# Shaping a minibinder against a DinB-like domain

The surface that this binder covers combines helices, bearing both nonpolar and charged side chains, with loops rich in glycine and proline. It belongs to a DinB-like domain-containing protein from Actinomycetes.

Target sequence: MSRAPPLREGSGELTPRGREGDNSVMAGIGDSLEKAFDFVWGRFIGRLEGLSDDEYFWEPVPDCWSVRQDAGGRWRIDGDGGGATGKPVPEPAPFTTIAWRIGHIGLTFIGFGDRLFADGKITIDDVDFPGSARDASAFLDGAYRDWREGIARIDEQRWWSPIGPAFGPYAKDSTVDLAVHVFDEIVHHGGEVGVLRDLYLRRDVL

Starting binder, 78 residues: FFFFFFFLLFINPNKYDEEELEQIAEQFAQEQLDSALSQIDSDDSLSEEEKEALRAAARASRAETAEEALEFLLERKK

Predicted structure:
Amino acid sequence: MSRAPPLREGSGELTPRGREGDNSVMAGIGDSLEKAFDFVWGRFIGRLEGLSDDEYFWEPVPDCWSVRQDAGGRWRIDGDGGGATGKPVPEPAPFTTIAWRIGHIGLTFIGFGDRLFADGKITIDDVDFPGSARDASAFLDGAYRDWREGIARIDEQRWWSPIGPAFGPYAKDSTVDLAVHVFDEIVHHGGEVGVLRDLYLRRDVL
Amino acid sequence: FFFFFFFLLFINPNKYDEEELEQIAEQFAQEQLDSALSQIDSDDSLSEEEKEALRAAARASRAETAEEALEFLLERKK
Repeated sequence: MSRAPPLREGSGELTPRGREGDNSVMAGIGDSLEKAFDFVWGRFIGRLEGLSDDEYFWEPVPDCWSVRQDAGGRWRIDGDGGGATGKPVPEPAPFTTIAWRIGHIGLTFIGFGDRLFADGKITIDDVDFPGSARDASAFLDGAYRDWREGIARIDEQRWWSPIGPAFGPYAKDSTVDLAVHVFDEIVHHGGEVGVLRDLYLRRDVL
Repeated sequence: FFFFFFFLLFINPNKYDEEELEQIAEQFAQEQLDSALSQIDSDDSLSEEEKEALRAAARASRAETAEEALEFLLERKK
């Protein structure tokens, strides 16, 4: 009984059946990506409940990369957030704090969102990183809100189109390819934050 | 793969002179090559002959990748 009614509105179904060559009730890739982002975001934010500054900055080993205040009072991210500097990468690669990983996640939303939805001019030096767990929550909420609102406006054709010259050598990759990369960064680094919180809770027996 | 995307796109090219930007572009190209070689090495669907051909192609592309990265950085240096 479920395939009939809107009948028509002239408008209707999905694939087998539909609307203009295709069924208009069929979910597009954007609907799936929006749901996926909201799910992993909710899980990540849920894992941050009760985060303290001691935990946020916890350095379990020497020579960590973190977020640190410079002489001018700005909060900067070590190693340019993992970006290219033209210099050898430290060996072994530095351990990263929760602060660093949250900064990296937020920068991913801010920087790729700027390139996809705005002027593409934001660099690492334009970002102030959060200097406390409370500021980190606000930083993440703003960064995700802007990203999430941006992707909600992408239509099906744009999802499958190239992302363009603002992405340099990757200009010919699709918007879907970019979104999957951003999704991977949240899941990947969000999982790392969760593990660090579990280790912090047991730090006295390590 | 996507980690290198992050590396190149967000640096501030105005903090660097042209020689430093060349070094950044070379680092980017080397990291792209290393990633490609790792993917080739781990692809069980490829014969050793196929792997060697793909490795040679990846190595041959390195200089062009560095050149493209440098051009991208220099265009943003204003």

All structures and binding effects here are computed predictions, not laboratory measurements. Each variant changes binder residues in the best design so far and is compared with that design.

## F5->M and Q27->R

F5, in helix 1, lies against target F112, F167, Y170 and L178, while Q27, in helix 2, hydrogen-bonds to the target backbone at T85 and G86. Together the changes make predicted binding stronger and are kept. M5 retains target F112 and Y170, R27 only grazes the loop, and binder Y16 gains contact with target T85. Flexible methionine may fit this nonpolar patch more easily.

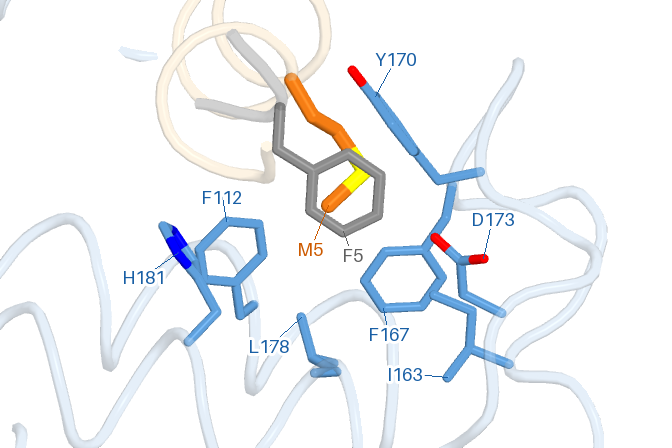
F5->M near target F112 and Y170, with the old side chain gray, the new one orange and target residues blue. These views use one predicted model apiece and draw its polar contacts as dashes; the text counts only contacts that most of the models share.

## F10->I, N12->K, Q32->M and F72->Y

F10, in helix 1, contacts target L107, G111, F112 and R115. N12 and Q32 hydrogen-bond to target D125 and Y170 respectively, and F72 meets target A166 and G168. This variant is predicted to associate far less readily and is dropped. It has no reliable modelled placement, so contacts cannot explain the loss.

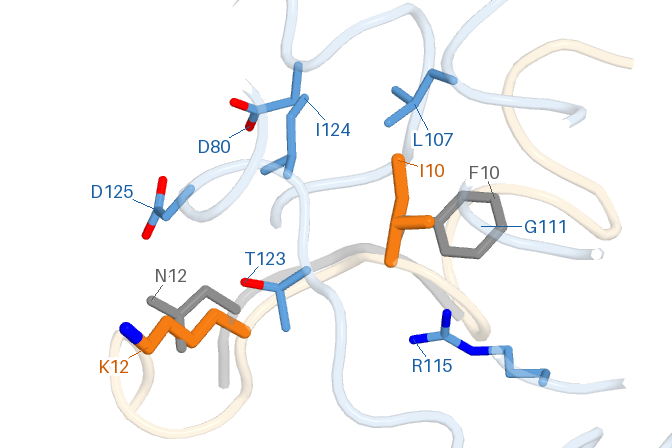
F10->I and N12->K near target L107 and D125.

## S35->A and F72->Y

S35, in helix 2, has no stable target contact, while F72, in helix 3, rests on target A166 and G168. Bearing both changes, the binder is expected to bind more strongly, and both carry forward. Y72 adds a hydrogen bond to target R115. Its hydroxyl plausibly helps, although A35, still without a partner, may stabilize its helix.

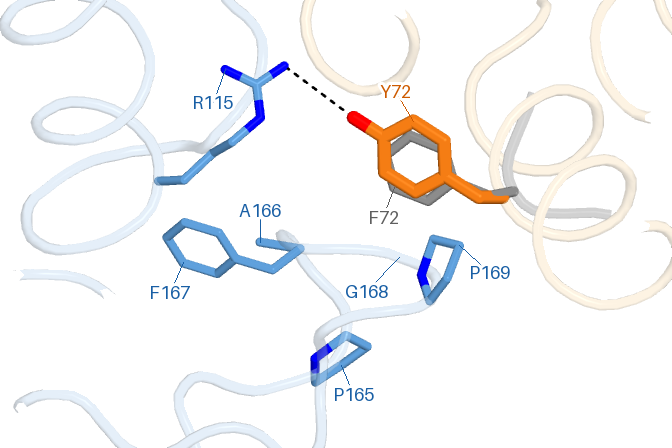
F72->Y near target R115 and G168.

## F6->Y and E68->D

F6, in helix 1, contacts target H104, L107 and T108, and E68, in helix 3, brushes target P169. Computed affinity is neither gained nor lost, so neither change is kept. Y6 shifts to target F112 and H181, which binder M5 and F2 respectively lose, while D68 settles against target P169. Gains and losses may cancel.

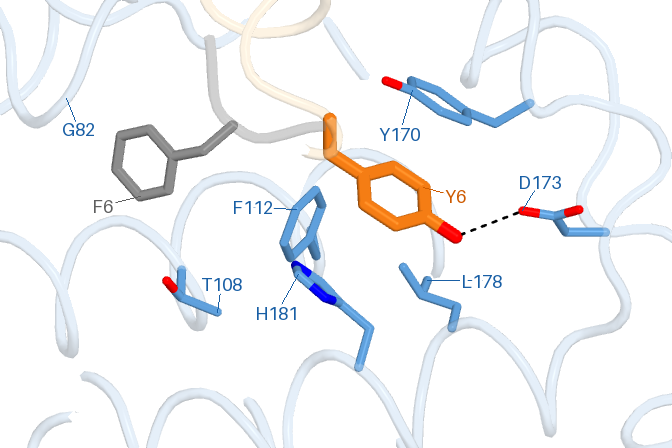
F6->Y near target F112 and H181.

## L9->V and R76->Y

L9, in helix 1, touches target F112 and F167. R76, in helix 3, hydrogen-bonds to the backbone of target G120 near the like-charged target R115. With these changes, the modelled binder underperforms the best design so far and is set aside. V9 keeps its partners, but Y76 loses the hydrogen bond. That loss, or valine's poorer helix propensity, may outweigh any relief of charge repulsion.

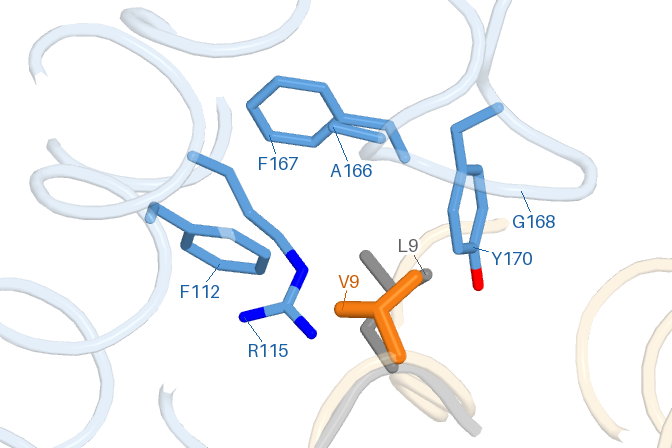
L9->V near target F112, R115 and F167.

## L8->V and Y72->D

L8, in helix 1, leans on target P169, and Y72 hydrogen-bonds to target R115. The pair is predicted to weaken binding and is discarded. Both interactions disappear, probably because the shorter side chains cannot reach.

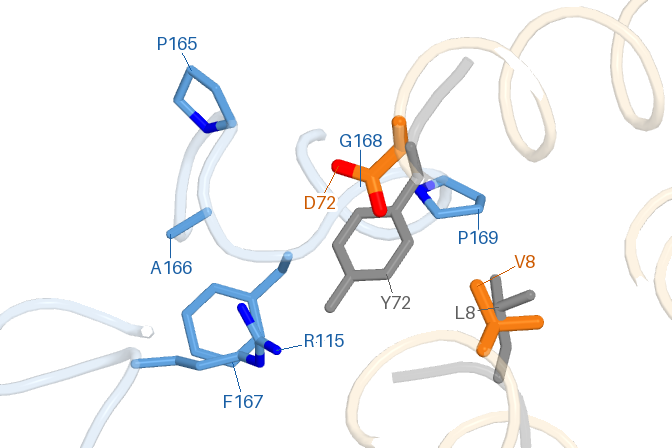
Y72->D and L8->V near target R115 and P169.

## F1->S, F6->H, F10->M and Q32->E

F1 touches target H181, F6 and F10 share target L107, and Q32 hydrogen-bonds to target Y170. The changes make predicted binding about the same and are not kept. S1 loses contact, H6 hydrogen-bonds to target T108, and E32 preserves its bond. M10 still covers target L107 and G111, suggesting that a flexible nonpolar chain is tolerated there.

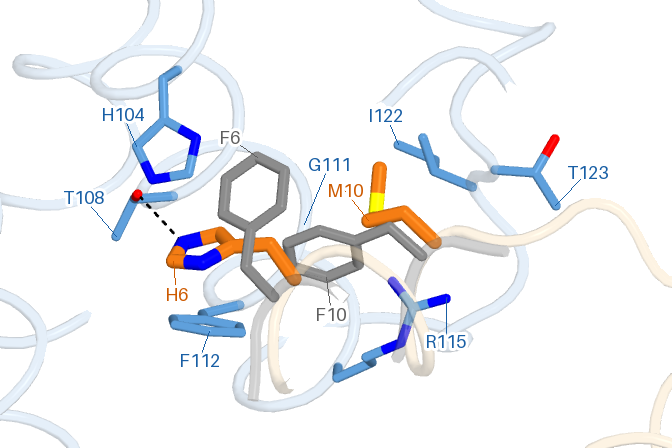
F10->M and F6->H near target T108 and G111.

## F10->W and Y72->L

F10 sits against target L107, G111, F112 and R115, and Y72 hydrogen-bonds to that same arginine. This variant is expected to associate far less readily and is dropped. W10 trades target F112 and R115 for I110 and I124, while L72 loses the hydrogen bond. Both the bulkier ring and the missing hydroxyl could contribute.

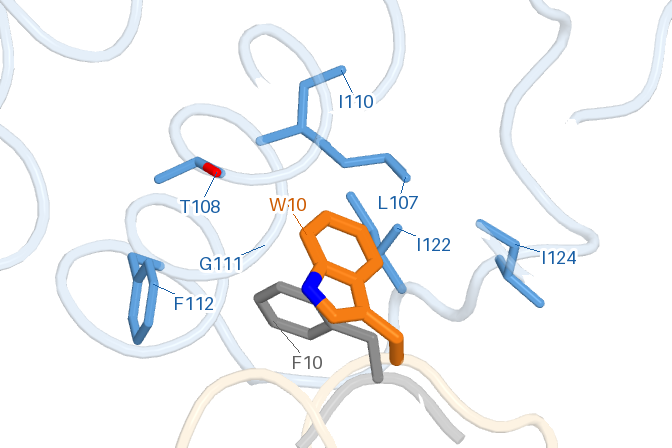
F10->W near target L107, I110 and I124.

## F6->Y and Y16->H

F6 contacts target H104, L107 and T108, while loop residue Y16 lies on target T85 and G86. Bearing these changes, the binder has roughly unchanged predicted strength, and neither is adopted. Y6 now hydrogen-bonds to target T108 and E185. H16 hydrogen-bonds to target T85 but loses tyrosine's packing, perhaps offsetting any gain.

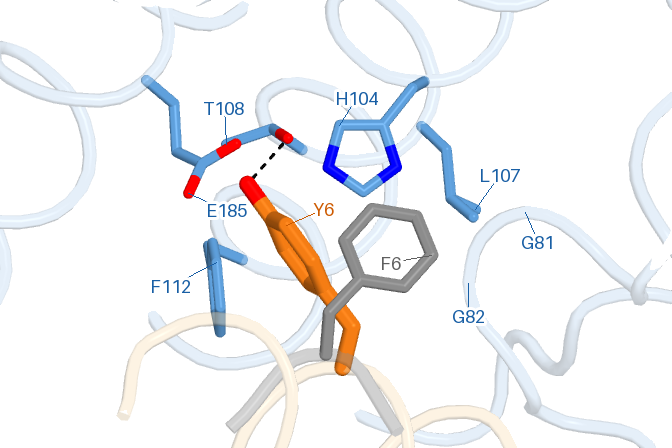
F6->Y near target T108 and E185.

## F7->Q and F10->Q

In helix 1, F7 covers target G83 and A84, and F10 covers the patch around target G111. Much computed affinity is lost, and the pair is discarded. Q7 stays against the loop. Q10 keeps the backbone hydrogen bond with target I124 but loses target G111, F112 and R115, suggesting that a polar amide suits this patch poorly.

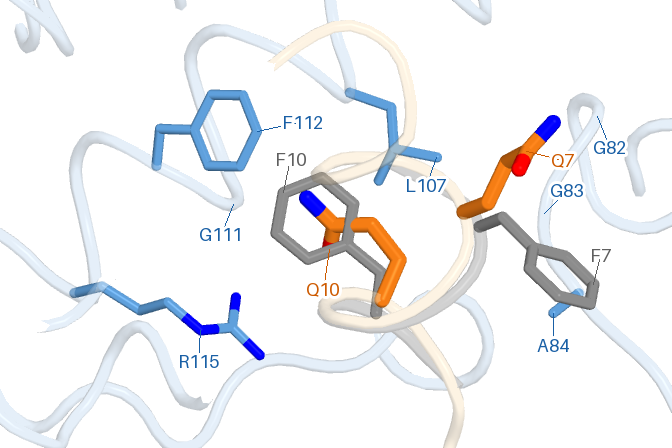
F10->Q and F7->Q near target G83, L107 and F112.

## F6->Q, F7->Q, I11->L and E68->I

F6 meets target H104, L107 and T108, F7 and I11 touch the target loop from G83 to T85, and E68 grazes target P169. With all four changes in place, the modelled binder outbinds the best design so far and replaces it. Q6 contacts target F112, Q7 hydrogen-bonds to the backbone of target G82, L11 meets target A84, and I68 rests on target P169. An amide beside exposed backbone and a nonpolar chain beside proline are plausible gains, though neither is isolated.

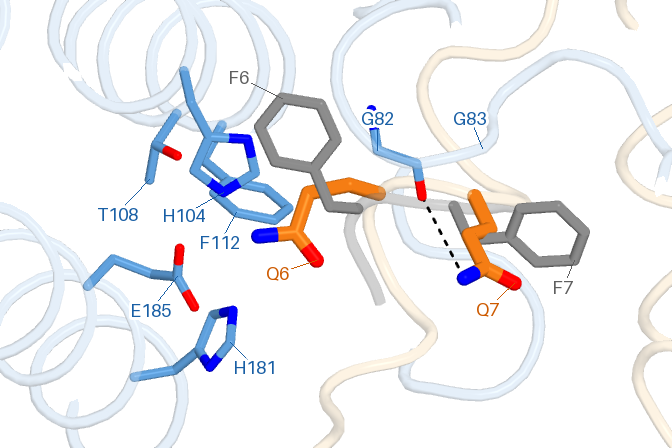
F6->Q and F7->Q near target G82 and F112.

## L11->F and K15->R

In the loop after helix 1, L11 touches target A84 and K15 forms a salt bridge with target D125. The changes are predicted to weaken binding and are dropped. F11 spreads onto target T85 and G86, and R15 adds a salt bridge to target D80. These extra contacts do not explain the loss.

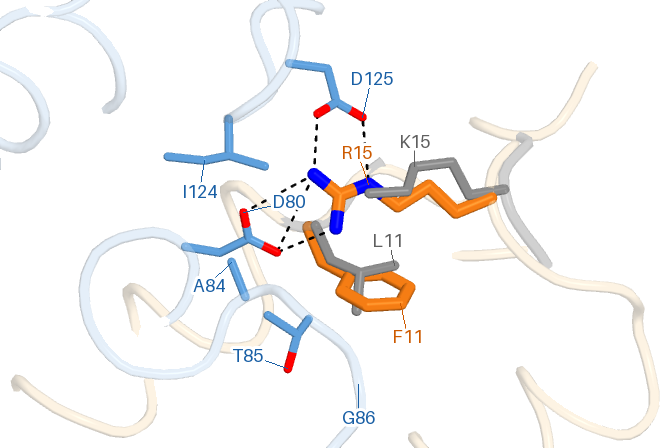
L11->F and K15->R near target D80, A84 and D125.

## F28->H and Q32->E

In helix 2, F28 lies against target P169 and Y170, while Q32 now only brushes that tyrosine. The pair makes predicted binding stronger and is kept. H28 and E32 both contact target Y170 and hydrogen-bond to it, so polar partners seem to suit its hydroxyl-bearing ring.

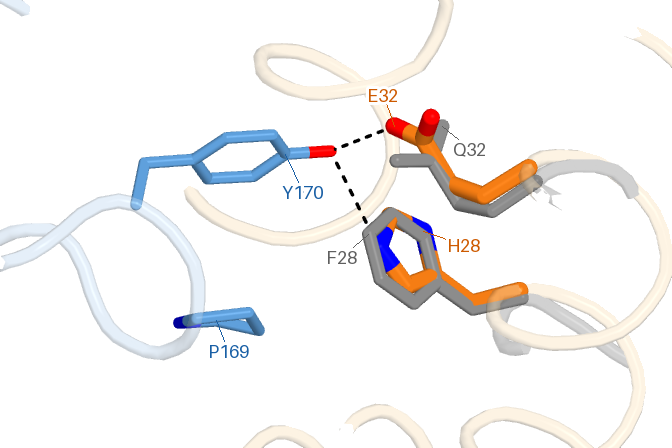
F28->H and Q32->E near target P169 and Y170.

## F3->P and F4->Y

In the N-terminal loop, F3 has no lasting target contact and F4 skims target Y170. This variant is predicted to associate more readily and carries forward. Neither new residue gains a partner, but binder F2 adds a backbone hydrogen bond to target H181. Proline may help by restricting the loop's shape.

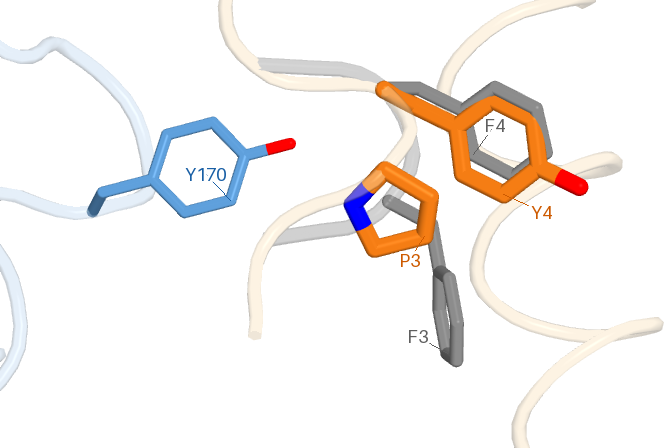
F4->Y and F3->P with target Y170.

## Q7->R, L8->M, T65->V and Y72->K

Q7 touches target G83, L8 and more lightly T65 meet target P169, and Y72 hydrogen-bonds to target R115. Bearing these changes, the binder is expected to bind far less strongly, so none is kept. R7, M8 and V65 retain their neighbors, but K72 loses the hydrogen bond. Its positive charge near the target arginine may add a penalty.

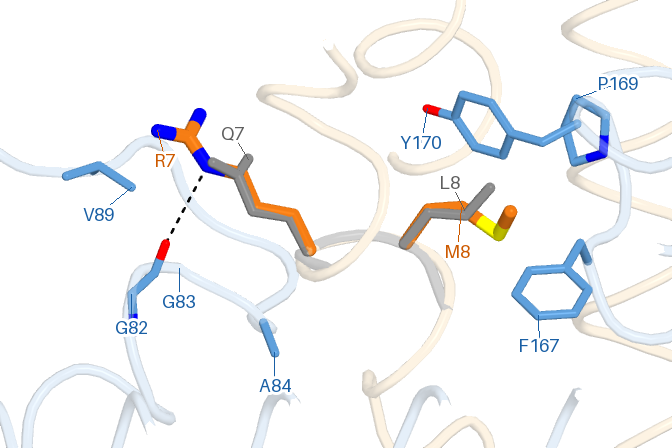
Q7->R and L8->M near target G83 and P169.

## L8->I and L9->F

L8 rests on target P169, and L9 on target R115 and F167. Computed affinity falls sharply, and the pair is discarded. I8 loses its contact, F9 adds target F112 and Y170, and binder F2 loses its hydrogen bond to target H181. The larger ring may displace helix 1.

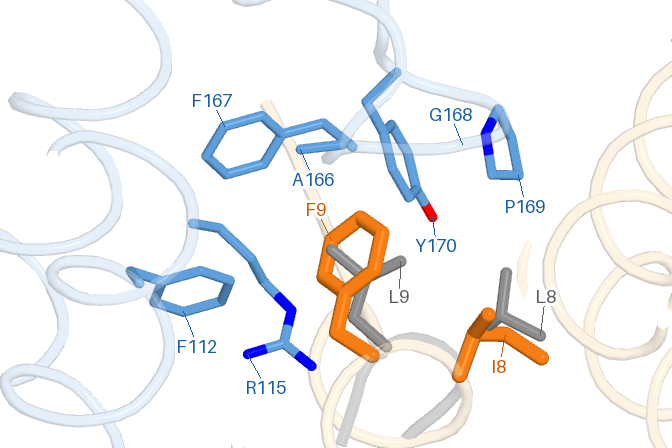
L9->F and L8->I near target F112, F167 and P169.

## The resulting design

The best design overall is the variant that adds F3->P and F4->Y, and it is predicted to bind far better than the start. It also carries F5->M, F6->Q, F7->Q, I11->L, Q27->R, F28->H, Q32->E, S35->A, E68->I and F72->Y.

Final sequence: FFPYMQQLLFLNPNKYDEEELEQIAERHAQEELDAALSQIDSDDSLSEEEKEALRAAARASRAETAEIALEYLLERKK

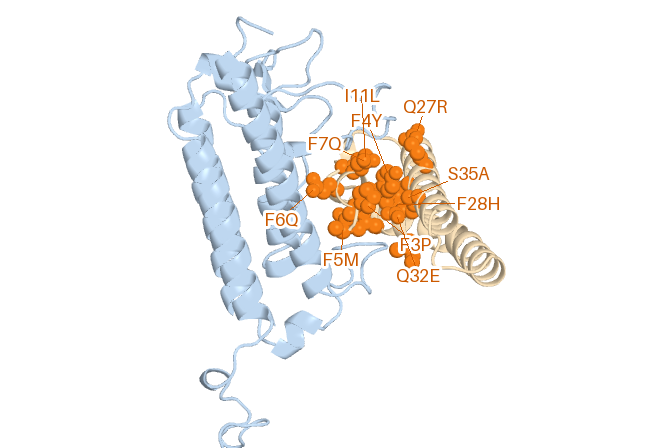
The final complex, with the target pale blue, the binder pale orange and side chains that differ from the start as orange spheres.

## What this target wants from a binder

The predictions favor a nonpolar face on binder helix 1: methionine at 5 against target F112, leucines at 8 and 9 against target P169 and F167, and phenylalanine, or perhaps methionine, at 10 over target L107 and G111. Isoleucine at binder position 68 extends the cover of target P169.

Around this core they favor hydrogen-bonding partners: binder Y72 for target R115, and binder H28 and E32 for target Y170. Binder positions 6 and 7 accept glutamine, and the N-terminal loop fares better with P3 and Y4.

Because changes come in groups, the cautions are inferences. The predictions disfavor variants with beta-branched residues at binder positions 8 to 10, larger rings at 9 to 11, glutamine at 10, or aspartate, leucine or lysine in place of Y72.